# Side-chain substitutions in a minibinder against PSF1

The target is the DNA replication complex GINS protein PSF1 of *Xenopus laevis*.

Target sequence: MFCEKAIELIRELQRASDGQLPAFNEDGIRQILEEMKALYEQNQADVNEAKTEGRSDLIPTIKFRHCCLLRNRRCIVAYLYDRLLRIRALRWEYGSVLPSALRFHMSTEEMDWFNQYKRSLATYMRSLGGEEGLDITQDMKPPKSLYIEVRCLRDYGEFEIDDGTTILLKKNSQHFLPRWKCEQLIRQGVLEHVLS

Starting binder sequence: MDEEWLKKLWKYLVILMRIHILKLVVIGLYKKLKKKASEEEKEEVKEEFEEAMEELDEADDIVMDELFGFPFGGGFDPEEFLNEIDNS

Computed backbone of the complex, before any changes:
């Protein structure tokens, strides 16, 4: 069955709870890419035959393989994106130094990105604080992940955040909100953590 | 495997993470300016914050559309995406 490995890759992330990072599945990615290569090559051959021999009967198969290619691509993107969001959250939870167990779960590219993320964040905090810099994670008294991106699953109404400001929680709206303010609403199914 | 499209996908993912950093910077600036603003200035500071966040949300949506091929913006939900796959 096509796209089976890609779906399995996403299931791996779903089985992991928020804040967990499974080991990077390099072998799964490789298998999906091999499937995509085979689909692409078969389509190239069939498109050429459809043109040169007027075989319009191949078109449904070509369209099916194209859908499989798109589905496989979407799964790879979703896998990599969700992992980056989880790794980003680790910076806010653990600070600049990650436990070695978590680092062993990261790919080389993910670790390079994490190091770049740390440097970028430090640079921006310095520019905000003027002469001495400003640690927005400390000055804002951040919890583990200071602000998380959430999506409202249904209309809830007004919600008070940290500084007395209220916001309107409407179905499908997205917000950057303090994690400690969101935990109860996420548990209740009003908000969903967009793994950011 | 160093395919060109994987490199492009990774580049867009990095851009999404940079947009996240920019959102954090805007939030930090807003809180700092709000504390220093007079009562009269607070509404102007809030409006500027909301405009900056809207621009960053729009950039986020554009990059997400390029990554996933979705015609509409909004955050990505792995559970919704997987349910769509299972039901297709």
């Amino acid at each position: 069955m096509f796209c089976e490995k890609a779906i399995e890759l996403i299931r791996e992330l779903q089985r992991a709870s928020d804040g967990q990072l499974p080991a990077f599945n390099e072998d799964g990615i490789r298998q999906i890419l091999e499937e995509m290569k085979a689909l692409y090559e078969q389509n190239q051959a069939d498109v050429n035959e459809a043109k040169t021999e007027g075989r319009s009967d191949l078109i449904p198969t070509i369209k099916f393989r194209h859908c499989c290619l798109l589905r496989n691509r979407r799964c790879i993107v979703a896998y990599l994106y969700d992992r980056l969001l989880r790794i980003r959250a680790l910076r806010w939870e653990y600070g600049s130094v990650l436990p070695s167990a978590l680092r062993f779960h990261m790919s080389t590219e993910e670790m390079d990105w994490f190091n770049q993320y740390k440097r970028s964040l430090a640079t921006y905090m310095r520019s905000l604080g003027g002469e001495e810099g400003l640690d927005i994670t400390q000055d804002m008294k951040p919890p583990k992940s200071l602000y998380i991106e959430v999506r409202c699953l249904r209309d809830y109404g007004e919600f008070e955040i940290d500084d007395g400001t209220t916001i309107l929680l409407k179905k499908n709206s997205q917000h950057f909100l303090p994690r400690w303010k969101c935990e109860q609403l996420i548990r209740q199914g009003v908000l969903e953590h967009v793994l950011s | 495997m160093d395919e060109e499209w994987l490199k492009k996908l990774w580049k867009y993912l990095v851009i999404l993470m940079r947009i996240h950093i920019l959102k954090l910077v805007v939030i930090g600036l807003y809180k700092k300016l709000k504390k220093k603003a007079s009562e009269e200035e607070k509404e102007e500071v809030k409006e500027e914050f909301e405009e900056a966040m809207e621009e960053l949300d729009e950039a986020d949506d554009i990059v997400m559309d390029e990554l996933f091929g979705f015609p509409f913006g909004g955050g990505f939900d792995p559970e919704e995406f997987l349910n769509e796959i299972d039901n297709s």

All structures and binding effects described here are computed predictions, not measurements.

## The binder's loop and helices

The first variant puts isoleucine in place of Phe76, a binder loop residue with no lasting target contact. It comes out behind the starting design in the prediction, so that design remains the template, the best so far. Ile76 finds no partner either, but the binder shifts, and its Trp5, Leu6 and Leu13 lose some packing, which may explain the setback.

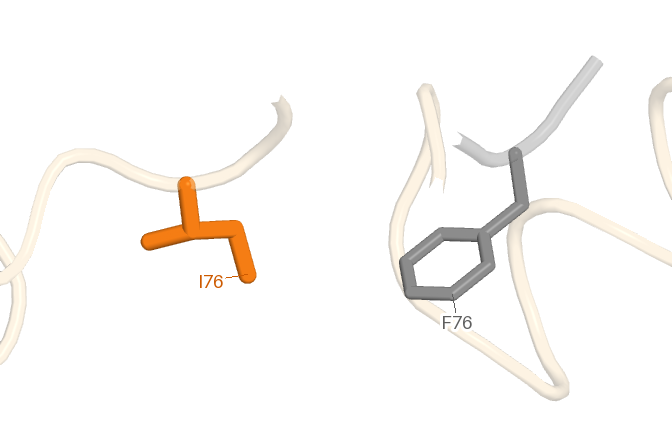
Isoleucine (orange) in place of Phe76 (gray), with no target residue (otherwise blue) near enough to draw. Only one of the repeated predictions is pictured each time, with dashes for its possible hydrogen bonds; the text goes by what most predictions agree on, which may be fewer bonds.

Proline in place of Leu24 alters a first-helix residue that rests against the target's Trp92 and Ile136. The prediction puts this variant behind, with no reliable binding arrangement. Proline lacks the amide hydrogen that helices use, so it may distort the backbone as well as remove hydrophobic contact.

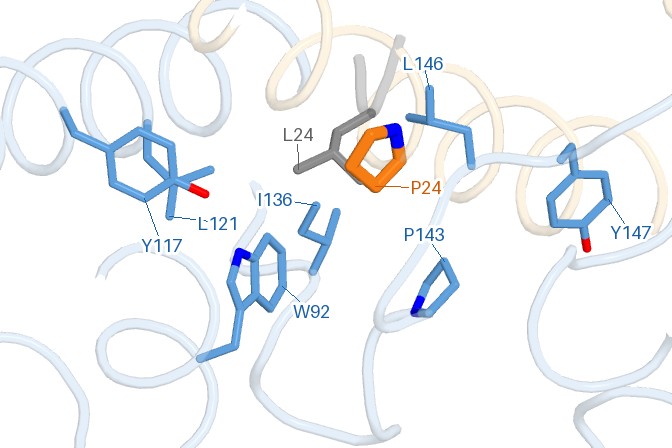
Proline in place of Leu24, with target residues including Trp92 and Ile136.

The next variant combines tryptophan in place of Lys31, which grazes target Met140, with glutamate in place of Phe68, which covers target Val77 and Ala78 and hydrogen-bonds through its backbone to Arg74. It falls behind in the prediction and cannot be placed with confidence. A charge on that nonpolar patch is a plausible cause, although neither substitution is tested alone.

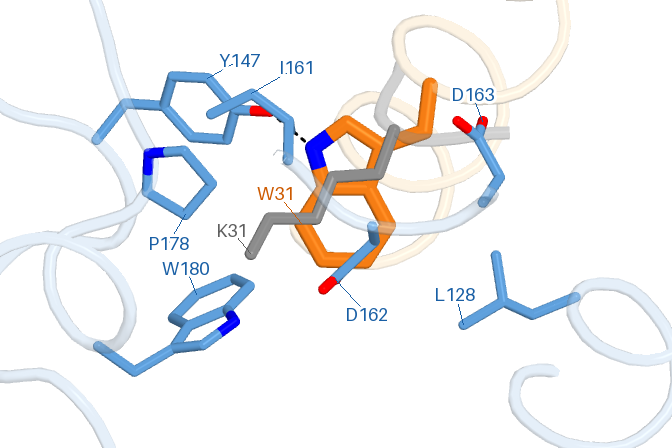
Tryptophan in place of Lys31, with target residues including Leu128, Tyr147 and Trp180.

Tyrosine in place of Trp10 comes with tryptophan in place of Glu80 and histidine in place of Ile85. Of the old residues, only Trp10 steadily touches the target, at Leu84, Glu109 and Glu110. This variant comes out behind, and its modelled position is uncertain. Losing the broad indole ring may matter, but the third-helix changes could also contribute.

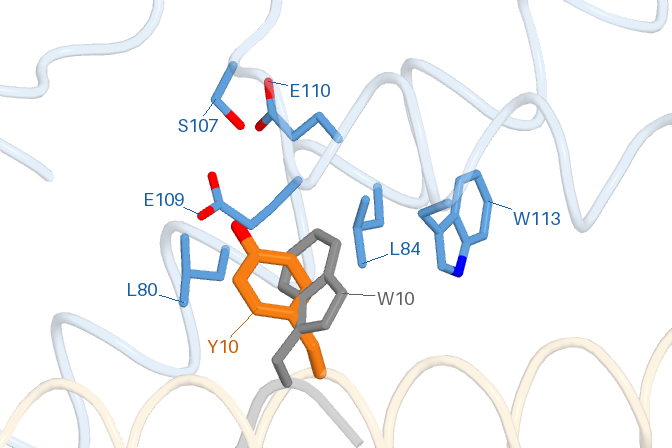
Tyrosine in place of Trp10, with target residues including Leu84, Glu109 and Glu110.

In the loop, proline goes in place of Gly75, which has no regular target partner. The result is slightly behind the template in the prediction. Pro75 also stays clear of the target, while binder His20 loses its hydrogen bonds to target Arg88 and Tyr117, perhaps because a stiffer loop changes how the binder sits.

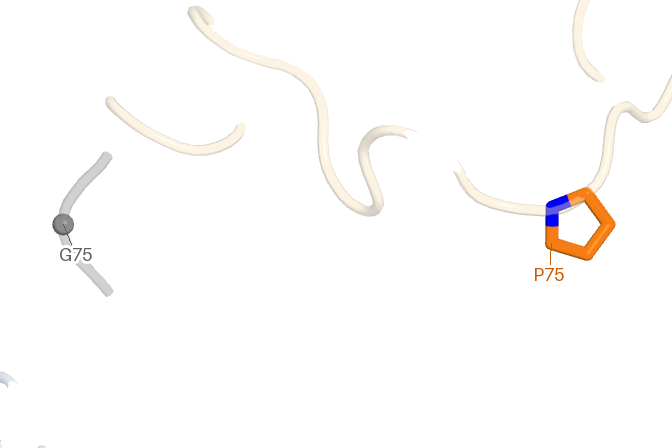
Proline in place of Gly75, with no target residue within drawing range.

## Along the first helix and across the bundle

Phenylalanine in place of Val25 enlarges a side chain that lies against target Tyr124. Variant and template come out about level in the prediction, and valine is retained. The ring additionally reaches target Leu128, but binder Trp5, Leu6 and Leu9 lose contacts, so gains and losses may cancel.

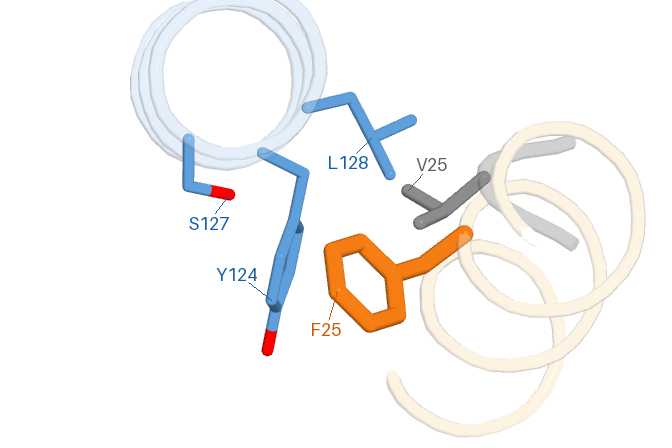
Phenylalanine in place of Val25, with target Tyr124, Ser127 and Leu128.

Another variant has phenylalanine in place of Lys23, which lacks a consistent contact, and glutamine in place of Phe68, the ring over target Val77 and Ala78. It comes out far behind in the prediction, without a dependable placement. Both polar replacements of Phe68 thus accompany losses, suggesting a need for a hydrophobic residue, though each comes with a second substitution.

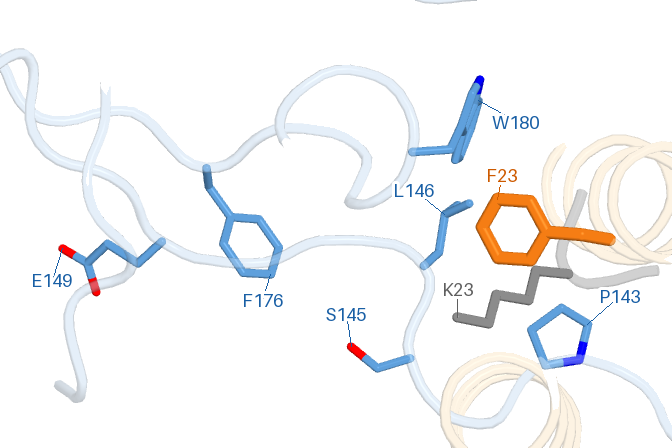
Phenylalanine in place of Lys23, with target residues including Pro143, Leu146 and Phe176.

Valine in place of Leu13 shortens a side chain nestled among target Leu80, Tyr81 and Leu84. With it come tyrosine in place of Lys31, which brushes target Met140, and methionine in place of Leu82, which has no stable contact. The prediction leaves this variant behind and its docking unresolved. Valine's shorter reach and lower helix propensity could be responsible, but the three effects cannot be separated.

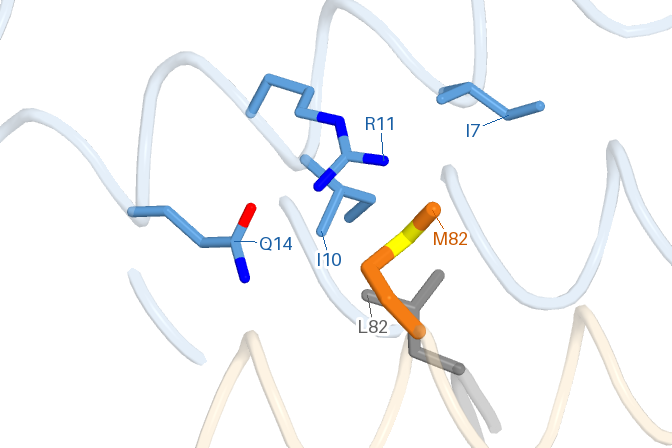
Methionine in place of Leu82, with target Ile7, Ile10, Arg11 and Gln14.

Histidine in place of Lys34 changes a residue with no steady hold on the target. This variant comes out behind in the prediction, even though His34 hydrogen-bonds to the backbone of target Asp162, Asp163 and Gly164. Losses elsewhere may outweigh those bonds: binder Leu6 leaves target Leu33, and the backbone of binder Glu66 releases target Arg73.

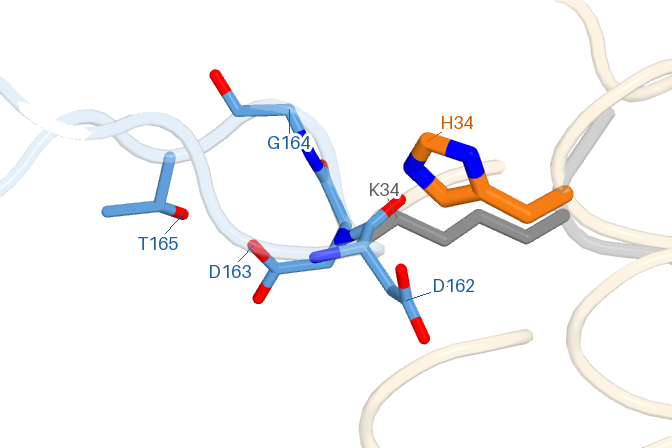
Histidine in place of Lys34, with target Asp162, Asp163, Gly164 and Thr165.

## The start of the third helix

Still on the starting template, asparagine in place of Lys34 joins histidine in place of Gly74 and arginine in place of Pro78. None of the old residues makes a persistent target contact. The variant comes out ahead in the prediction, and all three substitutions enter the template. Only Arg78 engages the target directly, through a salt bridge to Asp82, while binder Trp10 and Leu13 gain contacts with target Trp113. Either the bridge or the repositioning may help, and no single substitution can take the credit.

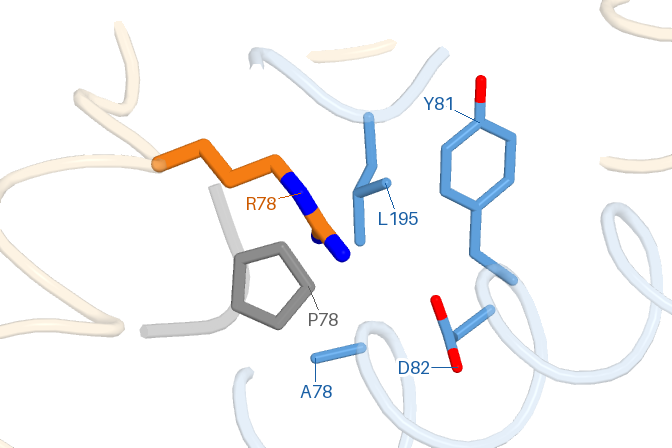
Arginine in place of Pro78, with target Ala78, Tyr81, Asp82 and Leu195.

Glutamate in place of Arg78 reverses the charge paired with target Asp82. In the prediction it lands far behind the new template, which keeps its arginine. No trustworthy complex emerges, plausibly because the two carboxylates would repel each other in the template's arrangement.

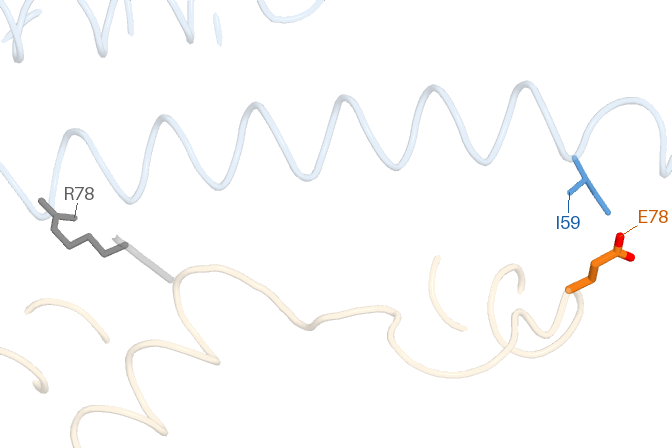
Glutamate in place of Arg78, with target Ile59.

## Around the target's Trp113

Tyrosine in place of Val14 extends a side chain that only skims target Trp113 and Gln116. The prediction places it ahead, and it is carried forward. Tyr14 lies against both residues and hydrogen-bonds to the Trp113 backbone, so the larger side chain probably fills space that valine cannot reach.

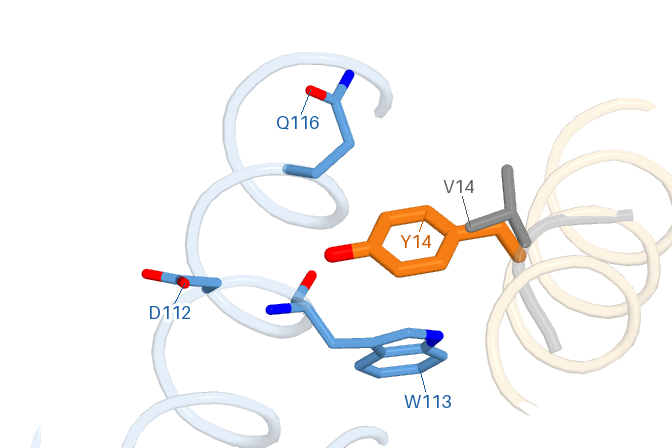
Tyrosine in place of Val14, with target Asp112, Trp113 and Gln116.

## The target helix bearing His66 and Arg73

Asparagine in place of Gly69, which has no regular contact, is paired with leucine in place of Phe70, which leans on target Arg74. The pair comes out ahead in the prediction and joins the template. Asn69 only brushes target Arg73, while the Leu70 backbone hydrogen-bonds to it. The binder also shifts: its Asp2 forms a salt bridge with target Lys37, its Phe72 reaches target Met36, and its Phe81 leaves target Arg74 and Cys75. The benefit may lie in a redirected loop, to which either substitution could contribute.

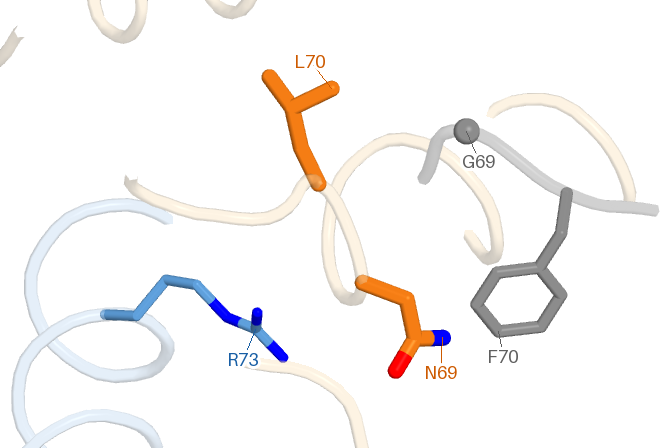
Asparagine in place of Gly69 and leucine in place of Phe70, with target Arg73.

Proline in place of Arg78 restores the starting residue where the arginine now just grazes target His66, with no bridge to Asp82. This variant edges slightly ahead in the prediction and becomes the template. Pro78 sits against His66, binder Glu79 hydrogen-bonds to the same histidine, and binder Phe76 meets target Asn43. Proline is well tolerated at the start of a helix and may suit these new surroundings better than a long, charged side chain.

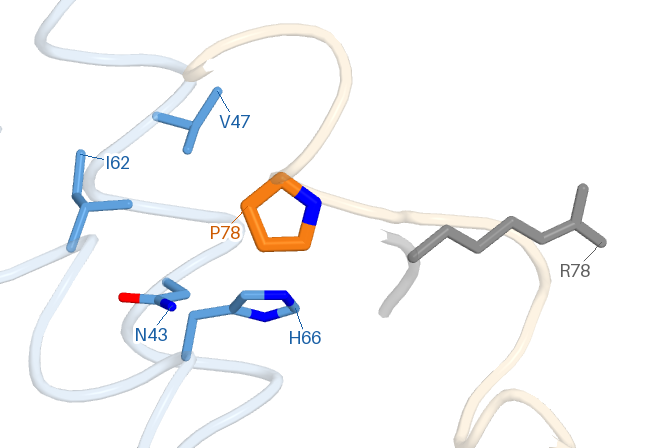
Proline in place of Arg78, with target Asn43, Val47, Ile62 and His66.

## The interface as a whole

That variant is the best overall, far ahead of the start in the prediction and with a confidently modelled interface. It differs from the start by carrying Tyr14, Asn34, Asn69, Leu70 and His74.

Final binder sequence: MDEEWLKKLWKYLYILMRIHILKLVVIGLYKKLNKKASEEEKEEVKEEFEEAMEELDEADDIVMDELFNLPFGHGFDPEEFLNEIDNS

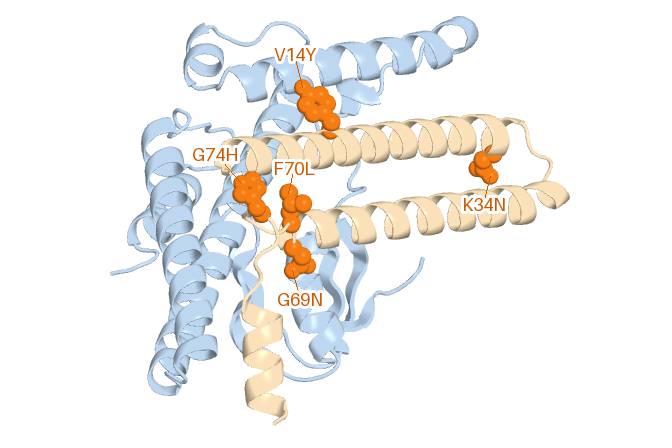
The final complex, with the target pale blue, the binder pale orange and side chains that differ from the start as orange spheres.

The predictions favor a largely hydrophobic first helix, with Trp10 and Leu13 against target Leu84, a large aromatic residue such as Tyr14 against target Trp113, and Leu24 against target Trp92. Binder Trp5 adds packing near target Leu33, and binder His20 supplies hydrogen bonds to target Arg88 and Tyr117, although neither position is varied. On the second helix, position 68 appears to need a nonpolar side chain over target Val77 and Ala78.

In the best model, binder Phe72, Phe76 and Phe81 spread the interface along the target helix running from Met36 to Lys51. The preference at binder position 78 seems to depend on its surroundings: arginine beside target Asp82, compact proline beside target His66.

The predictions disfavor glutamate at binder position 78, proline at 24, histidine at 34, isoleucine at 76 and, mildly, proline at 75. Less certainly, because the evidence comes from combined substitutions, they also disfavor polar residues at 68 and smaller side chains at 10 and 13.